Designing a minibinder for ribosomal silencing factor RsfS from Candidatus Edwardsbacteria

Target sequence: MVSPGQQLAREIAHLTLNKKAFDVTVLDVRGLSTAADFFVIASGATDIQIRAIRRAIEEGLQPKGIKALHIEGEKTASWLLMDYVDVVVHIMQPRVRDYYNLEALWGDAPREEVKD

Starting binder: MKVEQEPFFFEDPDDDVDAVLMLLRRAKERAKAGKPVSGKTLEGASAMVEALLGPVVEEPKSRLEDDDDDDDDDSNEEAIRFIDELIEKLEKR

Predicted starting complex, target first:
Amino acid sequence: MVSPGQQLAREIAHLTLNKKAFDVTVLDVRGLSTAADFFVIASGATDIQIRAIRRAIEEGLQPKGIKALHIEGEKTASWLLMDYVDVVVHIMQPRVRDYYNLEALWGDAPREEVKD
Amino acid sequence: MKVEQEPFFFEDPDDDVDAVLMLLRRAKERAKAGKPVSGKTLEGASAMVEALLGPVVEEPKSRLEDDDDDDDDDSNEEAIRFIDELIEKLEKR
């Protein structure tokens, strides 16, 4: 049985696909990162697409009463973060994602690629 | 046209700094709430700050010499201090 945080991370990951996010990955960082229990990492090619992906997540979660506590990166939308308490969402342009290489920092984390 | 691989945040890196600050502050708050801080957390925090600031050159400035907390429960308080130092470097860059 998956935890509520893992279920939320998977739901967010699927919502990103509604706006054609790619390379969508869920990392289980419990015990590896104090910042969160799960990371959702997804790519958008442009700032416009990244903002659309953010909106898809917000709209998909609104009926459940789930709102992000904090959102960072809205100005440039090259690395946009959404704080869902136990789940932190990273929506990044590919060049920014390659530069910060978050997946390598947490390379020991169990990971799940999410696809349609 | 040829496509070059470059960072696209030359003009205003403040968004990337804010992203890393959010992660550092979350780690700090969860540590204060009793969550264990792994070495991987500290390694990741340092790596993200280094990615933003480049190779960090520590200047030999005497700070915090009289600011030693001796009520030490080493597990999270050292980690919180380390995270605070990273936050300070980003805020003062």
């Amino acid at each position: 049985m998956v935890s509520p945080g893992q279920q939320l991370a998977r739901e967010i990951a699927h919502l990103t696909l509604n706006k054609k996010a790619f390379d969508v990955t869920v990392l289980d960082v419990r015990g590896l990162s104090t910042a969160a229990d799960f990371f959702v990492i997804a790519s958008g090619a442009t700032d416009i697409q990244i903002r659309a992906i953010r909106r898809a997540i917000e709209e998909g979660l609104q009926p459940k009463g789930i709102k992000a506590l904090h959102i960072e990166g809205e100005k440039t939308a090259s690395w946009l973060l959404m704080d869902y308490v136990d789940v932190v969402v990273h929506i990044m342009q590919p060049r920014v994602r390659d530069y910060y290489n978050l997946e390598a920092l947490w390379g020991d984390a169990p990971r799940e690629e999410v696809k349609d | 046209m040829k496509v070059e691989q470059e960072p696209f945040f030359f003009e205003d890196p403040d968004d990337d700094v804010d992203a890393v600050l959010m992660l550092l502050r979350r780690a700090k708050e969860r540590a204060k709430a009793g969550k264990p801080v792994s070495g991987k957390t500290l390694e990741g925090a340092s790596a993200m700050v280094e990615a933003l600031l480049g190779p960090v050159v520590e200047e030999p400035k005497s700070r915090l010499e009289d600011d030693d907390d001796d009520d030490d429960d080493d597990s999270n308080e050292e980690a919180i201090r380390f995270i605070d130092e990273l936050i300070e470097k980003l805020e003062k860059r």

Every structure and outcome here reflects how a predictive model sees the interface, and none comes from a laboratory measurement.

Design 1 changes the binder's R to K at positions 26 and 30, and A to L at position 51. R26 forms a salt bridge with target D83, R30 with target D37 and D86, and A51 rests against target Y99 and Y100. Computed binding goes down. The model cannot place this binder reliably, so no contacts explain the loss, and the starting design remains the baseline.

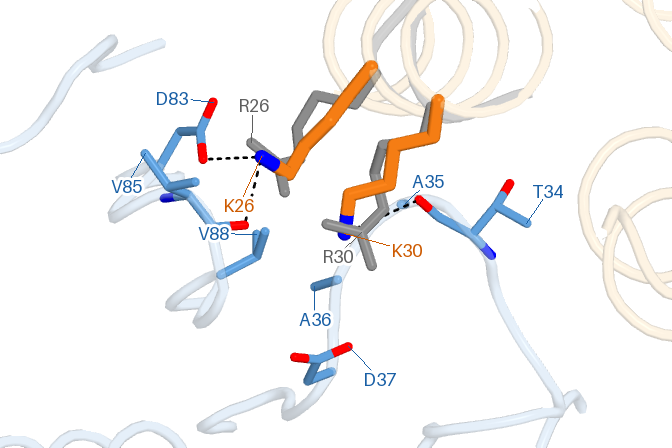
R to K at positions 26 and 30 near target T34, A35, D37 and D83, with old side chains gray, new ones orange and target residues blue. Throughout, dashed lines are the polar contacts of just the one model drawn; the text counts only contacts that most of the models share.

Design 2 substitutes D to G at position 12, D to P at 18 and R to K at 26. Binder D12 pairs with target K75, D18 sits near the like-charged target E72, and R26 bridges to target D83. Computed binding holds level, and the baseline stays. G12 loses its salt bridge, but K26 keeps the D83 pairing and the hydrogen bonds to the target backbone at A35 and V85, suggesting that lysine can do arginine's job here.

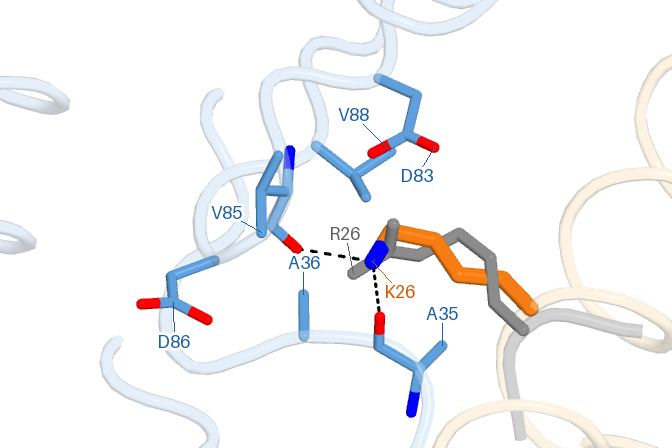
R to K at position 26, with target A35, D83 and V85.

Design 3 changes S to R at position 38, a binder loop residue that hydrogen bonds to the backbone of target L32. The predicted effect is positive, making this the baseline. R38 bonds to the backbone of target G31 instead and lies against G31 and L32. The longer side chain probably helps by covering more of this target loop.

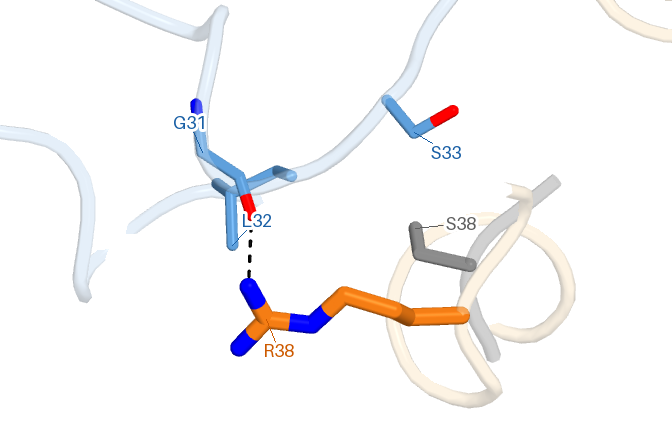
S to R at position 38, with target G31, L32 and S33.

Design 4 combines F to W at position 9, A to R at 27 and V to Q at 37. Binder F9 touches target R95, A27 touches target A35, and V37 has no lasting partner. By the model, this design is less likely to bind, and it is dropped. No dependable arrangement emerges. Arginine might crowd the spot that alanine fills, but the cause is unresolved.

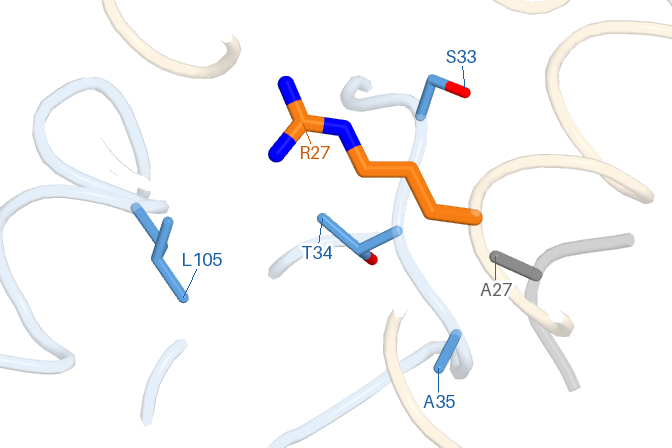
A to R at position 27, with target S33, T34, A35 and L105.

Design 5 brings D to H at position 16, M to Y at 22 and K to R at 35. On the binder's first helix, D16 meets target W79 and Y100, and M22 meets target E72, L81 and D83; binder K35 pairs with target D37. Computed binding goes up, and all three substitutions enter the baseline. H16 adds a hydrogen bond to target S78 and contact with V96, Y22 reaches target H70 and hydrogen bonds to D83, and R35 keeps its salt bridge. Rings with polar groups plausibly suit this partly greasy, partly polar surface, though the credit cannot be divided.

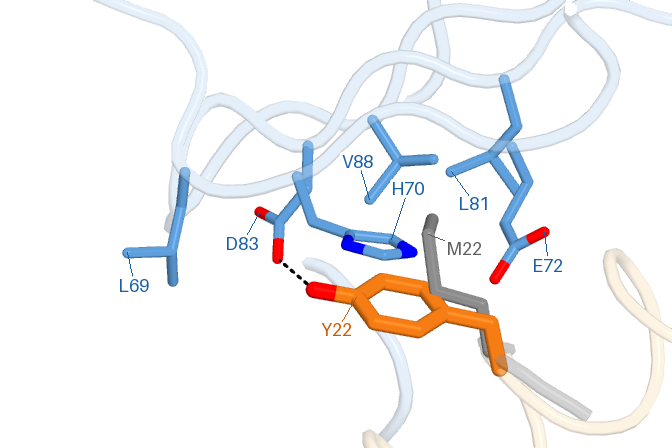
M to Y at position 22, with target H70, E72, L81 and D83.

Design 6 makes D to E at position 12, R to Q at 30 and V to I at 37. Binder D12 pairs with target K75, R30 binds the backbone of target T34 and the acids D37 and D86, and V37 grazes T34. The predicted effect is negative, so the baseline stands. E12 and I37 behave like their predecessors, while Q30 retains only contact with T34. Losing the salt bridges and hydrogen bond at position 30 is the likeliest cause.

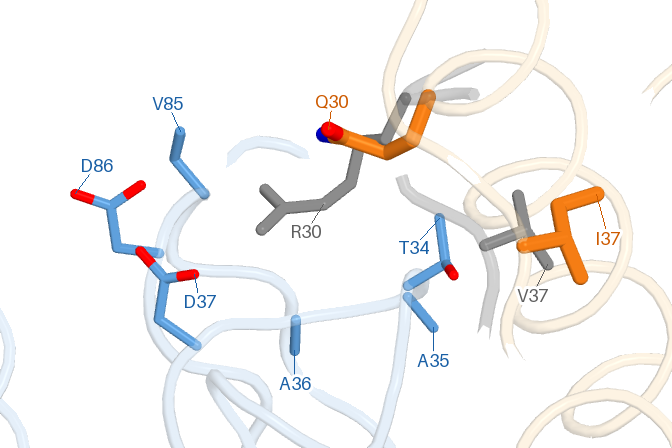
R to Q at position 30 and V to I at 37, with target T34, D37 and D86.

Design 7 changes Q to N at position 5 and F to D at 9, binder loop positions with no persistent partner in the baseline. Computed binding is essentially unchanged, and neither is kept. The new residues also fail to engage the target, which probably explains the indifference.

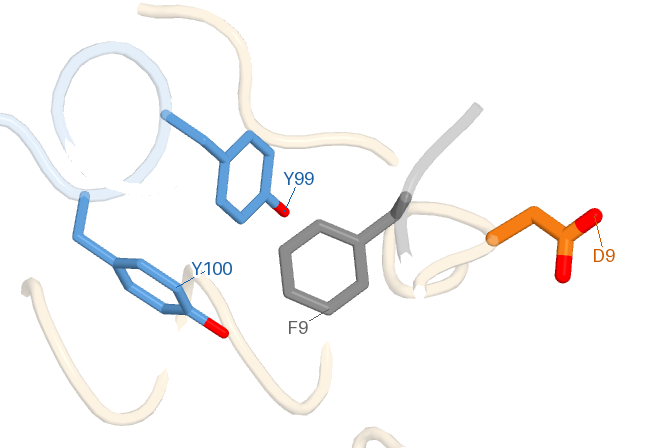
F to D at position 9, with target Y99 and Y100.

Design 8 substitutes D to S at position 12, where the binder's aspartate pairs with target K75 and touches T76. The predicted effect is neutral, leaving the baseline in place. S12 hydrogen bonds to target Y100 instead. Together with design 2, this suggests that the K75 salt bridge is dispensable.

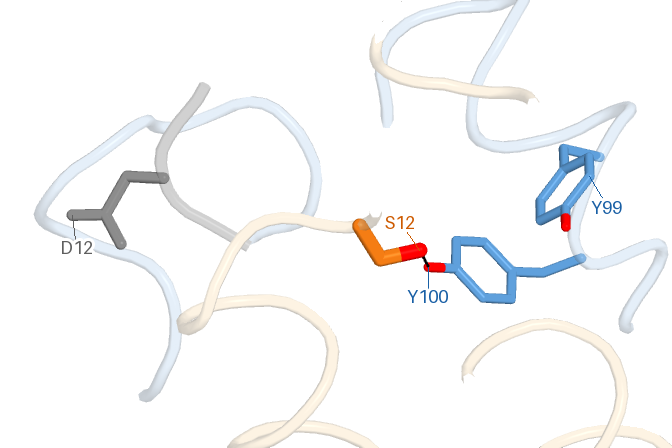
D to S at position 12, with the old binder laid onto the new pose beside target Y99 and Y100.

Design 9 changes R to Y at position 26, where the binder bridges to target D83 and hydrogen bonds to the backbone of A35 and V85. Computed binding goes down sharply, and the baseline holds. Y26 makes broad contact and keeps the V85 bond, but loses the salt bridge and the A35 bond. Binder R30 also lets go of target T34. Added surface apparently cannot replace a positive group here.

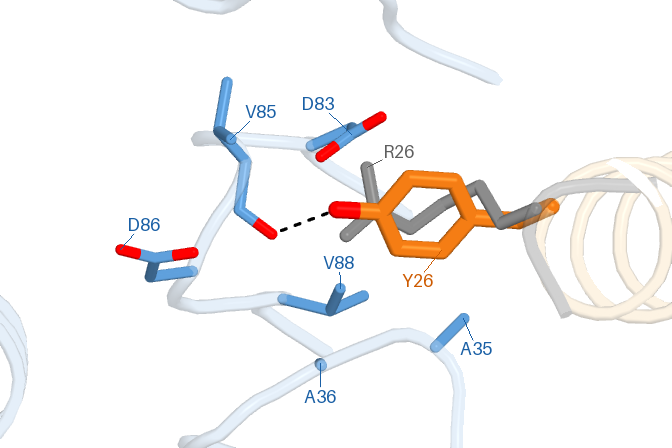
R to Y at position 26, with target A35, D83, V85 and V88.

Design 10 carries D to E at position 18, R to L at 26 and M to F at 48. Binder D18 lies near target E72, R26 pairs with target D83, and M48, on the second helix, touches target L102. The model finds this design far less likely to bind, and it is discarded. E18 still faces a like charge, and F48 spreads across target W79, Y100, L102 and L105. L26 touches only target A35, and binder R30 again releases T34, so position 26 is the main suspect.

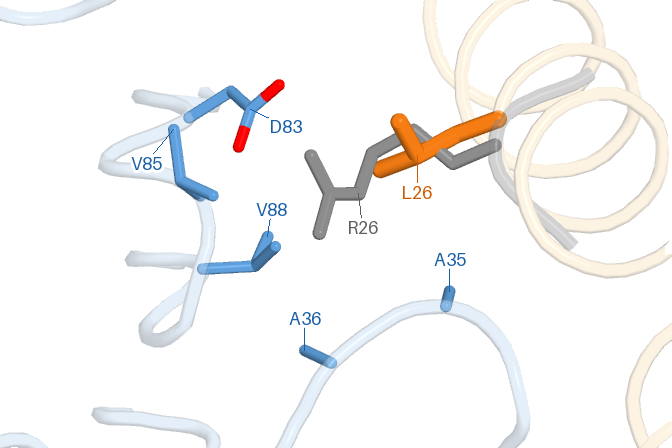
R to L at position 26, with target A35, D83 and V85.

Design 11 introduces F to I at position 9, D to Y at 15 and A to Y at 27. Binder F9 has no regular partner, D15 hydrogen bonds to the side chain and backbone of target T76, and A27 sits against target T34 and A35. The predicted effect is strongly negative; the baseline is unchanged. I9 stays unengaged, Y15 touches T76 without bonding to it, and Y27 keeps alanine's neighbours. Binder D12 also loses target K75. The lost hydrogen bonds or bulk at position 27 could be responsible.

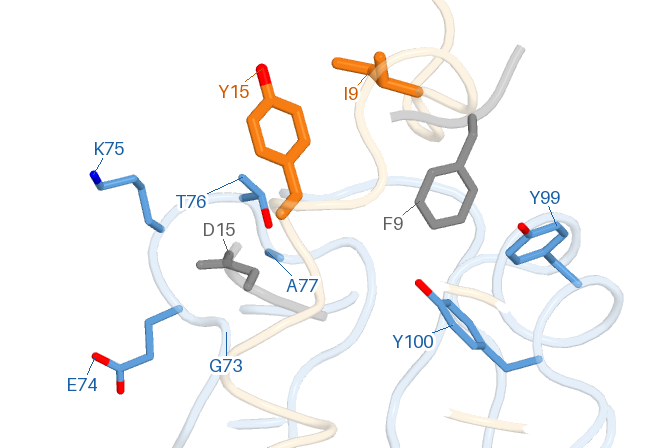
D to Y at position 15 and F to I at 9, with target K75, T76, Y99 and Y100.

Design 12 changes G to S at position 44, where the binder's second helix brushes target L105 and W106. Computed binding stays about the same, and the substitution is not adopted. S44 contacts both and hydrogen bonds to the L105 backbone, but binder M48 loses target L102. The gain and loss may cancel.

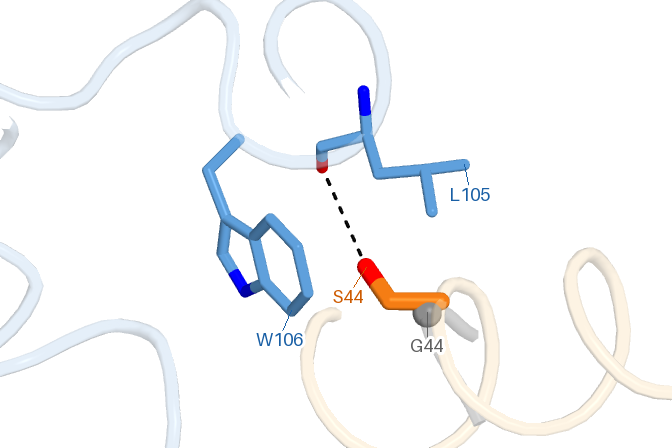
G to S at position 44, with target L105 and W106.

Design 13 combines R to L at position 26, A to H at 31 and M to I at 48. Binder R26 bridges to target D83, A31 skims target T34, and M48 touches target L102. Computed binding goes down, so the baseline remains. H31 still only skims T34, and I48 adds target L105. L26 touches target A35 and D83 but offers neither charge nor side-chain hydrogen bonds, which again seems the likely cost.

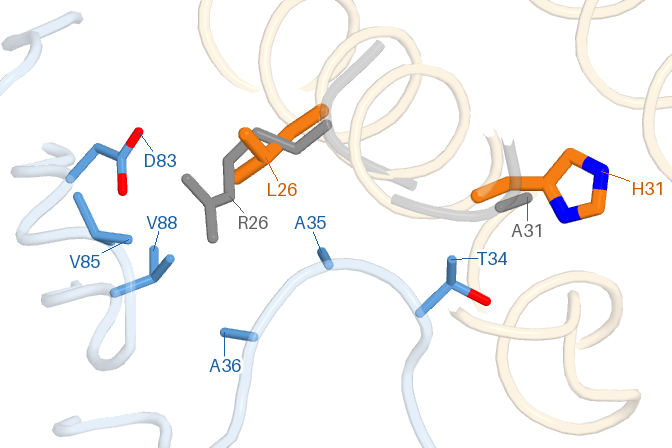
R to L at position 26 and A to H at 31, with target T34, A35 and D83.

Design 14 makes R to K at position 26, T to E at 41 and K to A at 92. Binder R26 pairs with target D83, T41 hydrogen bonds to target L32 and T34, and K92 has no stable contact. This design is more likely to bind, by the model, and becomes the baseline. K26 preserves the salt bridge and backbone bonds, while A92 stays unengaged. E41 gives up L32 but keeps bonding to T34 and reaches target S33 and W106, and binder R35 gains backbone bonds to S33 and T34. A better hold on this target loop may explain the gain, though no substitution is isolated.

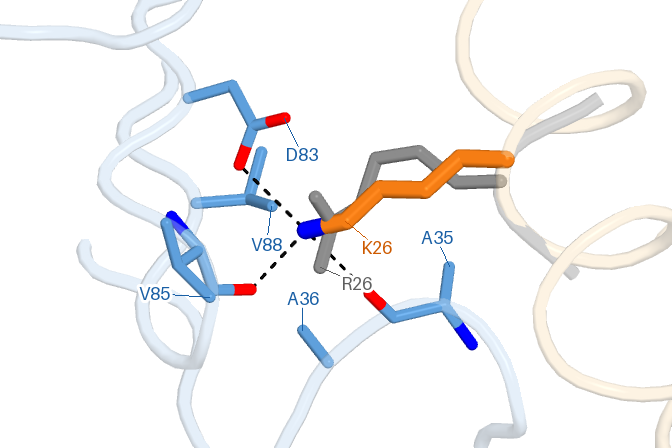
R to K at position 26, with target A35, D83 and V85.

Design 15 substitutes K to R at position 26, R to D at 30 and P to E at 36. Binder K26 pairs with target D83, R30 pairs with target D86, and the backbone of P36 bonds to target T34. Computed binding goes down steeply, and design 14 stays the baseline. R26 keeps the salt bridge. D30 hydrogen bonds to T34 but loses D86, E36 loses its backbone bond, and binder R35 releases the backbone of target S33 and A36. Reversing the charge beside an acidic patch probably hurts, perhaps along with losing proline's rigidity.

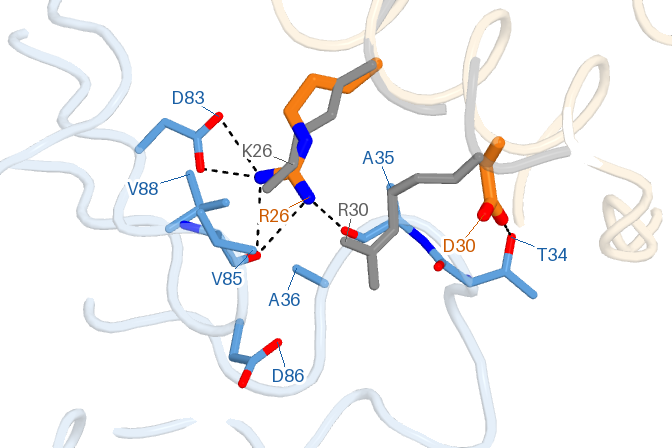
K to R at position 26 and R to D at 30, with target T34, D83 and D86.

Design 16 changes A to V at position 19 and M to L at 48. Binder A19 touches target W79, and M48 touches target L105. The predicted effect is positive, and both substitutions are kept. V19 now meets target E72, W79 and L81, while L48 meets target Y100, L102 and L105. These nonpolar side chains probably fit their largely hydrophobic patches more snugly, although their separate contributions are unknown.

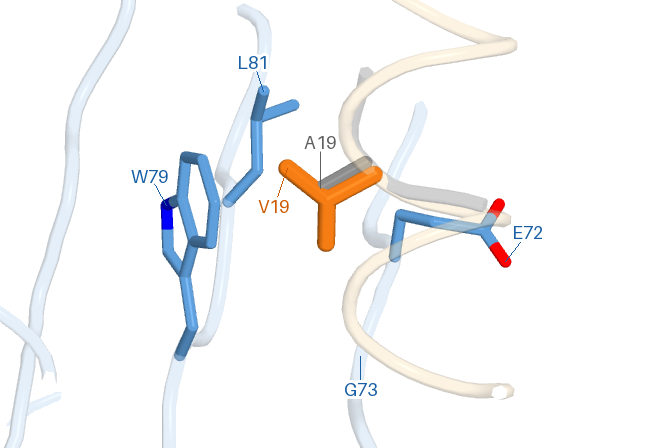
A to V at position 19, with target E72, W79 and L81.

Design 16 is the best overall, with a confidently modelled interface and computed binding far above that of the start.

Final binder: MKVEQEPFFFEDPDDHVDVVLYLLRKAKERAKAGRPVRGKELEGASALVEALLGPVVEEPKSRLEDDDDDDDDDSNEEAIRFIDELIEKLEAR

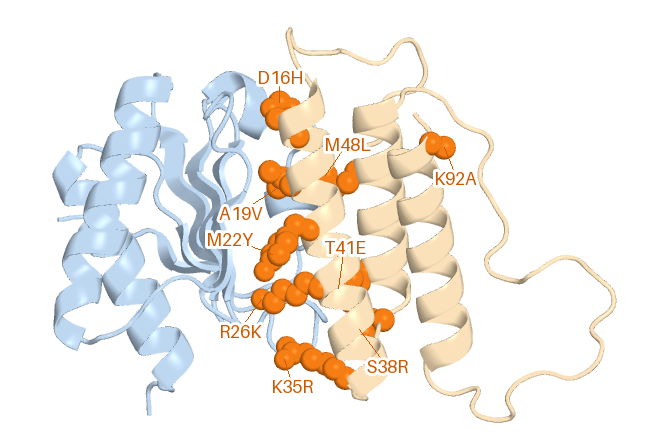
The whole final complex, with the target pale blue, the binder pale orange and side chains that differ from the start as orange spheres.

Against RsfS, the predictions most clearly favor lysine or arginine at binder position 26, pairing with target D83 and bonding to the backbone of A35 and V85. They also favor arginine at position 30, near target T34 and D86, although it is never replaced alone. Along the target loop from G31 to D37, they favor long polar side chains that reach the backbone: binder R38 on direct evidence, and R35 and E41 as parts of combinations.

On the target's strands and helices, the favored designs place nonpolar binder V19 against W79 and L81, and L48 against Y100, L102 and L105. Binder H16 and Y22 supply rings that also hydrogen bond, and D15 bonds to target T76. Binder positions 5, 9 and 12 appear more forgiving.

The predictions argue against uncharged residues at position 26 and, less certainly, against removing or reversing the charge at 30 or adding bulk at 15 and 27. Extra contact is not expected to make up for lost salt bridges and hydrogen bonds around target D83 and D86.